The site on Ribonuclease P protein component 1, from a Thermoproteota archaeon, poses a mixed chemical problem. Its strands and loops expose aromatic and aliphatic side chains among lysines, an arginine and a glutamate, so a binder has to cover nonpolar surface while accommodating the charges beside it. The binder here is an antibody Fv.

Target sequence: MKRSDLPYHELIGLKTKVVFSPDPTQIGIYGEIIDETANLLIIKTKKGIKKIPKEHRIFKFVIDDRKVIEVMGKDILGRPEERVKKL

Starting Fv: VH: EVQLVESGGGVVQPGRSLRLSCAASGFTFSDYDMHWVRQAPGKGLEWVAVIMYVENAEYYADSVKGRFTISRDNSKSTLYLQMNNLRAEDTAVYYCARTPDDDDDIPALSLFVLAYWGQGTLVTVSS VL: QSVLTQPPSVSAAPGQKVTISCSGSSSDVDDFIASWYQQLPGTAPKLLIYDNKYRPSGIPDRFSGSKSGTSATLGITGLQTGDEADYYCGTELNGSPKLVFGGGTKLTVL

All structures and outcomes come from computational prediction, and none has been measured in an experiment. Binder residues are labelled heavy or light, and residues without a chain label belong to the target. Numbering runs sequentially along each chain and follows no antibody scheme. Each mutant is built on, and compared with, the best design so far, called the template.

Light N94→E changes a CDR-L3 asparagine that only grazes K47. For this binder, the mutation is predicted to help binding, and the mutant becomes the template. The glutamate lies against I29, light G95 gains a backbone-to-backbone hydrogen bond with I27, and light P97 reaches P24. The benefit probably comes from better seating of the whole loop, since no new salt bridge appears.

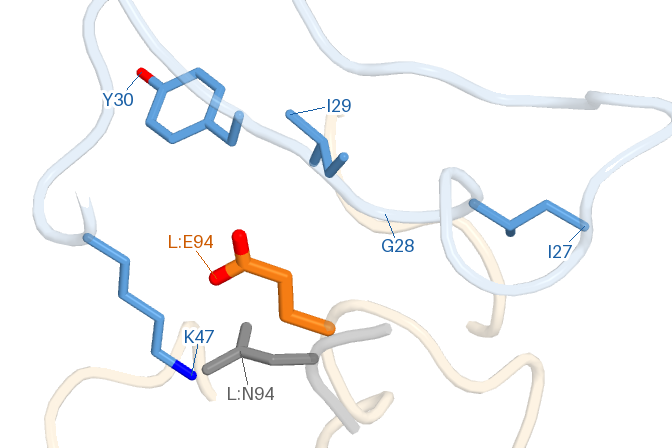
Light N94→E beside I27, G28, I29, Y30 and K47, with the old side chain in gray, the new one in orange and target residues in blue. The close-ups each come from a single predicted structure, whose polar contacts are dashed; the text counts only contacts that most of the models share.

Light E92→D shortens the CDR-L3 acid that forms a salt bridge with K17. Checked in silico, it looks like a wash, and the template stands. Aspartate keeps the bridge, and light E94 adds contact with G28. The charge pair apparently tolerates either length of side chain.

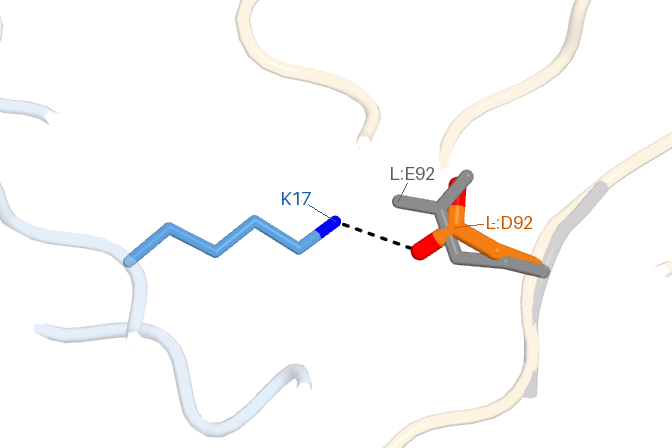
Light E92→D with target K17.

Heavy L109→Y, light E92→Q and light G95→T together alter a leucine nestled among K17, Y30, V62 and V68, the acid paired with K17, and the glycine bonded to I27. The predicted affinity of this mutant, set against the template, comes out far behind. No reliable bound arrangement emerges, so new contacts cannot be read. Crowding, loss of charge and loop strain are all plausible, and the mutant does not separate them.

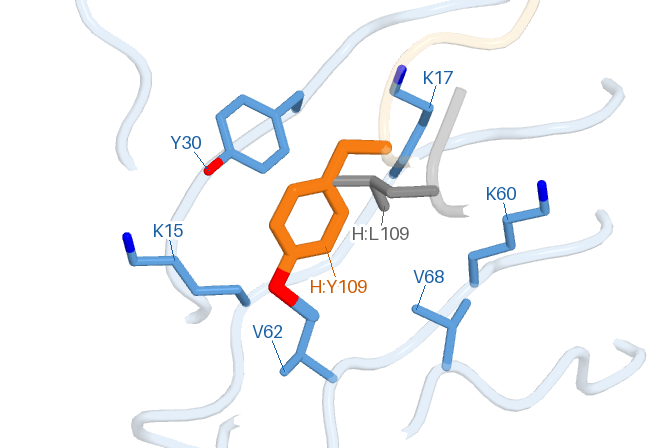
Heavy L109→Y among target K15, K17, Y30, K60, V62 and V68.

Light E94→L replaces the glutamate resting on I29 with a branched hydrocarbon. This is predicted to hinder binding. Leucine merely brushes K47, and the bond from light G95 to I27 disappears, although heavy A57 gains contact with F20 and heavy L109 with K60. Like asparagine, leucine seems unable to seat the loop as the longer, charged glutamate does.

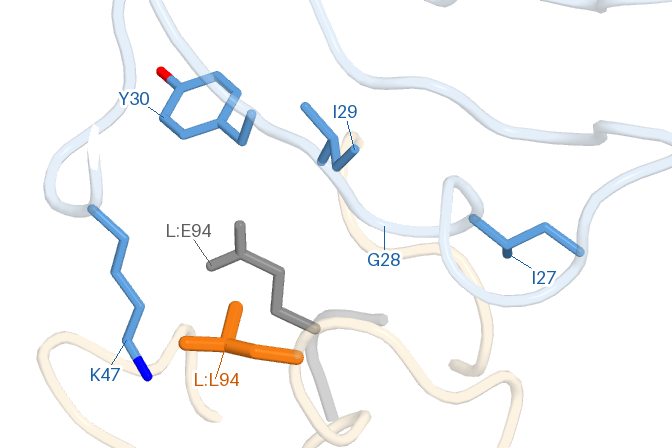
Light E94→L with target I27, G28, I29, Y30 and K47.

Heavy E55→Y, heavy A108→L and light G95→R change, respectively, a residue touching F20, one whose backbone bonds to K60, and the glycine bonded to I27. In silico, the combination looks like a downgrade. Both heavy positions keep their contacts, but the arginine trades the I27 bond for contact with T25 and brings positive charge near K47 and K50. Light E94 shifts from I29 to a salt bridge with K47, and heavy M52 loses its packing against F20. The arginine is a reasonable suspect, though it is not tested alone.

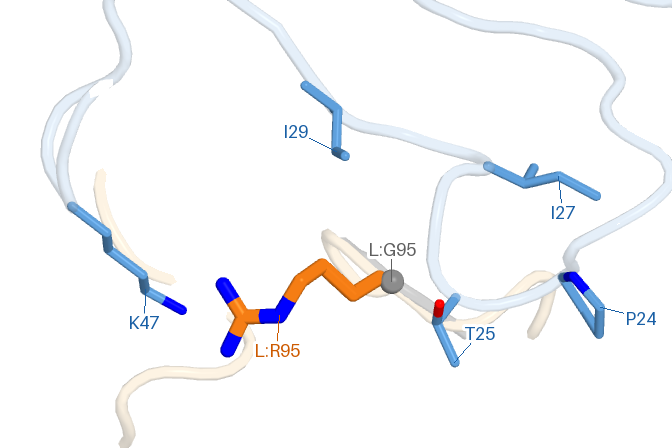
Light G95→R with target P24, T25, I27, I29 and K47.

Heavy D102→V and heavy D103→R remove two CDR-H3 acids, the first in marginal contact with V68 and the second without a steady partner. Computed affinity comes out ahead of the template, and both mutations are carried forward. Valine packs against K60 and V68, while arginine makes no lasting contact. Light I33 picks up Y30, and heavy L109 lets go of V68. A nonpolar side chain plausibly suits the surface around V68 better than a carboxylate, but the credit belongs to the pair.

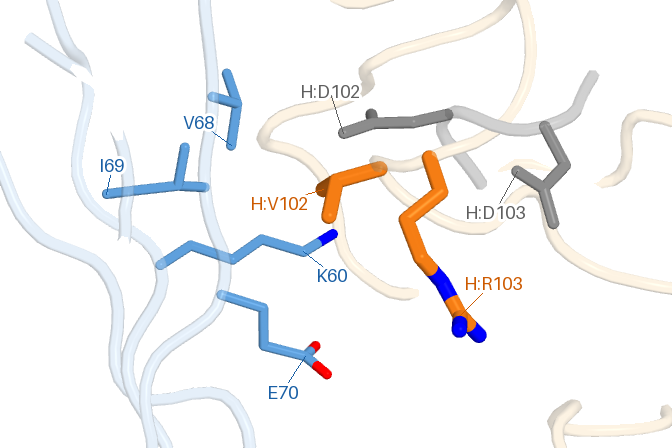
Heavy D102→V and heavy D103→R with target K60, V68, I69 and E70.

Light E92→M puts an uncharged side chain of similar length in place of the salt-bridge partner of K17. The mutation hinders modelled binding. Methionine settles on I27, light E94 moves from I29 to pair with K47, light G95 loses its bond to I27, and light I33 leaves Y30. Since aspartate is tolerated here, the negative charge is probably what anchors this part of CDR-L3.

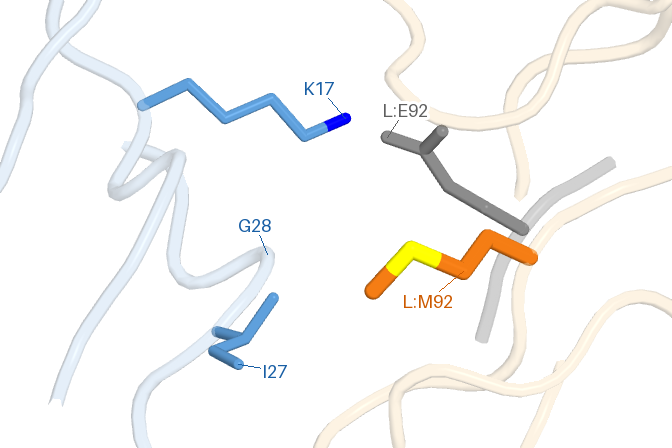
Light E92→M with target K17, I27 and G28.

Light Y54→F removes the hydroxyl from a CDR-L2 tyrosine that lies against R66 and hydrogen-bonds to the backbone of D65. By computation the change makes little difference, and tyrosine stays. The ring still meets R66, while the hydrogen bond and the contact of light I33 with Y30 are lost. Neither appears to contribute much.

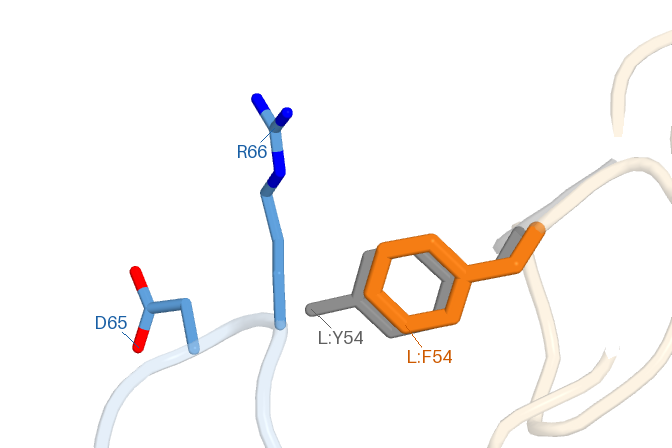
Light Y54→F with target D65 and R66.

Heavy V102→I adds a carbon to the valine touching K60 and V68. Predicted affinity comes out even with the template, which keeps valine. Isoleucine covers V68, I69 and E70 but no longer K60, suggesting that either branched side chain finds comparable packing along this strand.

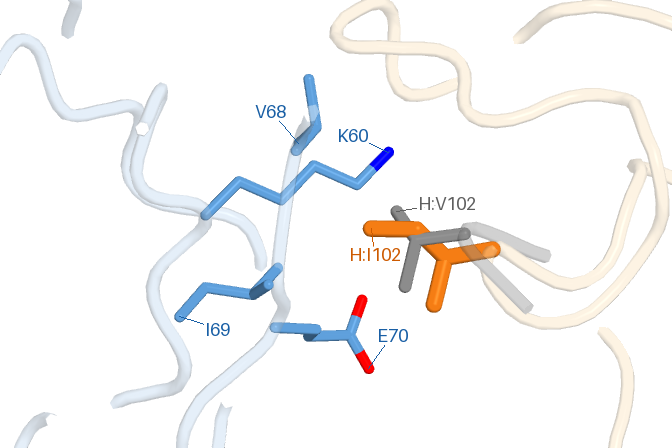
Heavy V102→I with target K60, V68, I69 and E70.

Heavy V54→F enlarges a CDR-H2 residue that sits on F20 and I58. For this binder, the mutation is predicted to be neutral, and it is not adopted. The ring keeps both partners and extends to M72, while light Y54 loses its bond to D65. There seems to be room for an aromatic group, with no net reward for filling it.

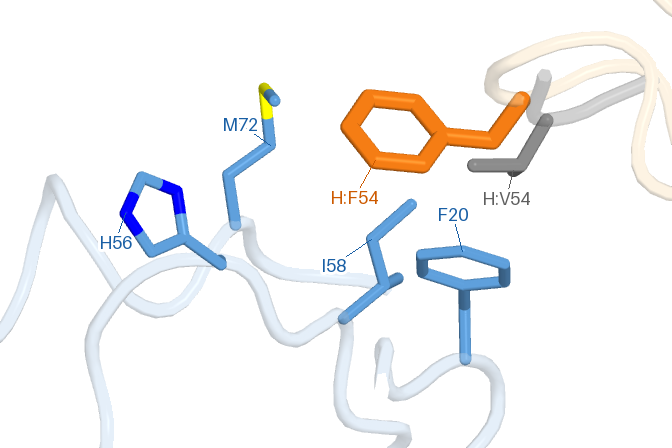
Heavy V54→F with target F20, H56, I58 and M72.

Heavy V54→L places a different hydrophobic residue at the same contact with F20 and I58. Checked in silico, it looks like a step down. Leucine retains both partners, but heavy D101 now approaches the like charge of E70, light I33 leaves Y30, and light Y54 loses its bond to D65. Size alone cannot be the cause, because phenylalanine is tolerated. The local contacts do not explain the result, though leucine's shape may shift how the Fv sits.

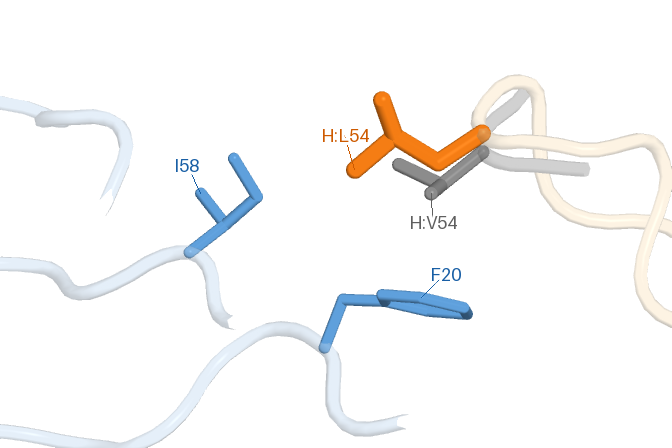
Heavy V54→L with target F20 and I58.

Heavy A108→I, light S96→Y and light P97→M enlarge the alanine whose backbone bonds to K60, a serine skimming P24 and I27, and the proline packed against those same two residues. Modelled affinity falls far behind the template. The complex is too uncertain to assign contacts. Added bulk in two loops, or loss of proline's rigidity, may spoil the fit, but no single mutation can be blamed.

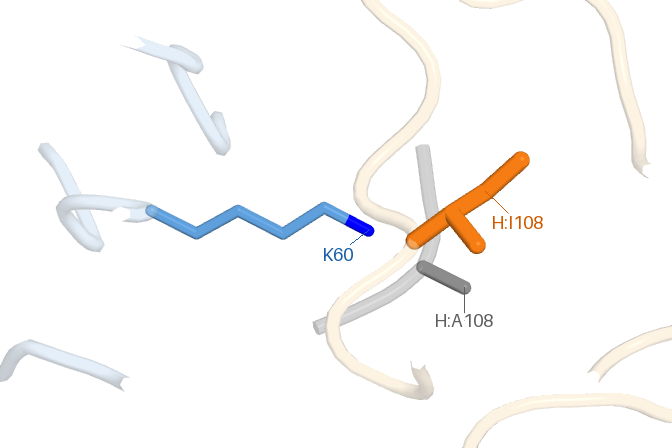
Heavy A108→I with target K60.

Light G95→K gives a long, basic side chain to the glycine whose backbone bonds to I27. It is expected to hinder binding. The bond is lost, and the lysine lies near the like charge of K50. Light E94 pairs with K47 and heavy V102 meets E70, but heavy L111 leaves K60, light I33 leaves Y30, and light Y54 loses its D65 bond. Both repulsion and the loss of a backbone shape that glycine adopts easily could contribute.

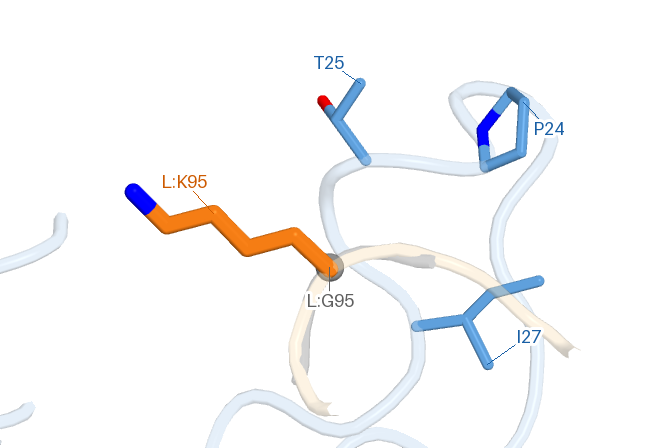
Light G95→K with target P24, T25 and I27.

Heavy V54→L, light E94→G and light G95→A alter the valine on F20 and I58, the glutamate on G28 and I29, and the glycine bonded to I27. In silico, this looks like a severe downgrade. Leucine keeps the valine's partners, but both light residues make only glancing contact around I27. Heavy V102 and heavy L111 lose K60, and the latter also loses K17. Leucine is unfavorable alone, so the larger drop suggests a further cost from loosening CDR-L3, even without added positive charge.

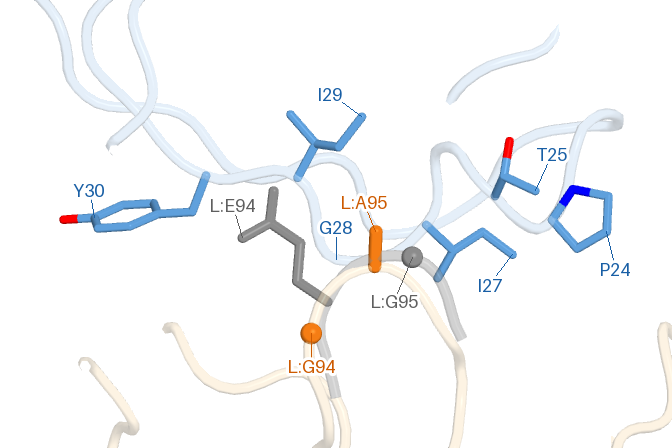
Light G95→A and light E94→G with target P24, T25, I27, G28, I29 and Y30.

Light D31→E lengthens a CDR-L1 acid that both packs and forms a salt bridge with K46. Its computed affinity is level with the template, so aspartate remains. Glutamate keeps the packing without the bridge, and heavy V102 loses contact with K60. This charge pair appears less important than the one at K17, perhaps because water competes for it more readily.

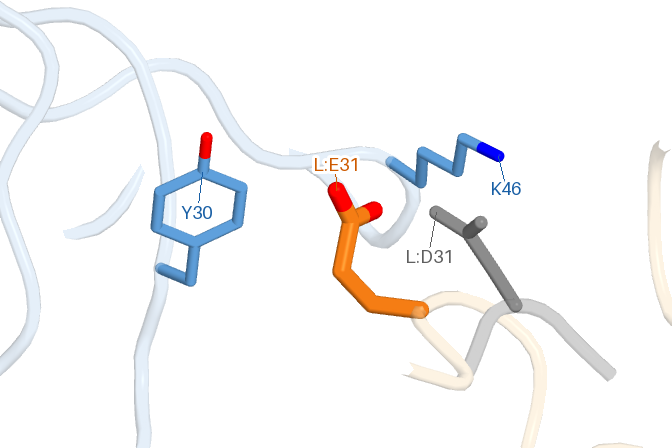
Light D31→E with target Y30 and K46.

Heavy M52→F and heavy A108→S change a methionine that just reaches V19 and the alanine bonded through its backbone to K60. Together they are predicted to weaken binding. Serine preserves the backbone bond, and both the phenylalanine and heavy A57 meet F20. However, heavy Y53 loses its hydrogen bond to E70, heavy E55 leaves F20, and heavy L111 leaves K17. The new ring may rearrange CDR-H2, although a cost from serine cannot be excluded.

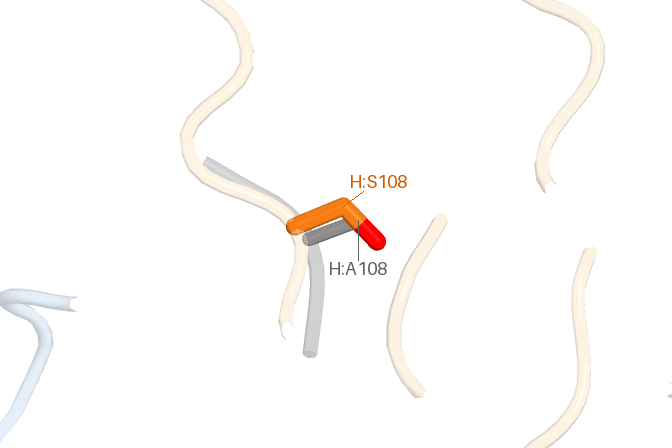
Heavy A108→S, with no target residue near enough to be drawn.

Heavy Y53→H and light G95→S replace two hydrogen-bonding residues, the partners of E70 and I27 respectively. By computation the pair looks like a downgrade. Histidine finds no stable partner, and serine only brushes P24, T25 and I27. Light E94 also leaves I29, heavy L111 leaves K60, and light Y54 loses its D65 bond. Histidine is probably too short to reach E70 and serine may unsettle CDR-L3, but their shares are unknown.

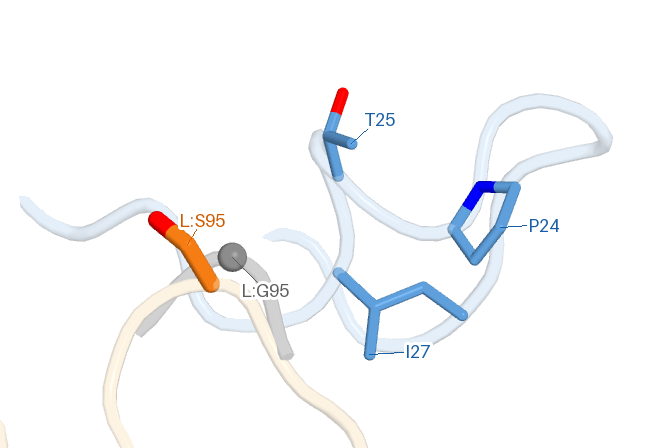
Light G95→S with target P24, T25 and I27.

Heavy E55→A, heavy Y59→F and heavy A115→L change a glutamate against F20, a tyrosine on P24 and I27, and a CDR-H3 alanine with no steady target contact. Predicted affinity comes out ahead, and all three enter the template. Alanine scarcely reaches F20, phenylalanine keeps the tyrosine's contacts, and leucine stays off the target. Heavy R103 moves near the like charge of R3, heavy V102 leaves K60, and light I33 leaves Y30. These contacts do not explain the gain. One possibility is that fewer polar groups must shed water beside nonpolar surface.

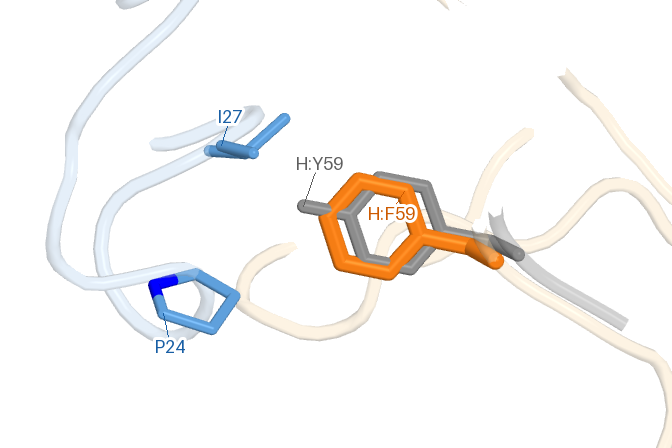
Heavy Y59→F with target P24 and I27.

The best design overall combines light N94→E with heavy E55→A, Y59→F, D102→V, D103→R and A115→L. It is predicted to bind far better than the starting Fv, and its interface is modelled with moderate confidence.

Final Fv: VH: EVQLVESGGGVVQPGRSLRLSCAASGFTFSDYDMHWVRQAPGKGLEWVAVIMYVANAEFYADSVKGRFTISRDNSKSTLYLQMNNLRAEDTAVYYCARTPDVRDDIPALSLFVLLYWGQGTLVTVSS VL: QSVLTQPPSVSAAPGQKVTISCSGSSSDVDDFIASWYQQLPGTAPKLLIYDNKYRPSGIPDRFSGSKSGTSATLGITGLQTGDEADYYCGTELEGSPKLVFGGGTKLTVL

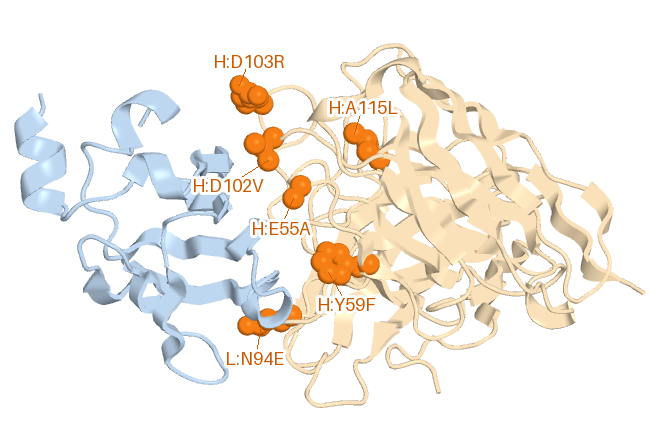
The whole final complex, with the target in pale blue, the binder in pale orange and side chains that differ from the start as orange spheres.

Against this target, the predictions favor a CDR-L3 that pairs with K17 and lies closely along I27, G28 and I29. That calls for an acid of either length at light 92, glutamate at light 94 and glycine at light 95, with proline retained at light 97 against P24 and I27. Every mutant that replaces the glycine fares worse, although only lysine is tested alone. A salt bridge from light E94 to K47 is a poor goal in itself, since it appears only in mutants with weaker predicted binding.

On the heavy chain, the favored design lays nonpolar side chains across the target's strands. Valine or isoleucine serves at heavy 102 beside V68, and valine or phenylalanine at heavy 54 on F20 and I58. Heavy L109 and heavy L111 cover the surface around K17, and an aromatic ring at heavy 59 rests on P24 and I27. The design also retains hydrogen bonds from heavy Y53 to E70 and from the backbones of heavy A108 and heavy S110 to K60, whose individual worth is untested. On the light chain, the hydroxyl of light Y54 and the salt bridge of light D31 appear dispensable.

The predictions argue against a neutral residue at light 92, leucine at light 94 or heavy 54, and a side chain at light 95, including basic ones that approach K47 or K50. Replacements of heavy A108 occur only in unfavorable combinations, so alanine is the cautious choice there. Overall, they favor nonpolar packing by the heavy chain that leaves the K17 charge pair and the backbone fit of CDR-L3 intact.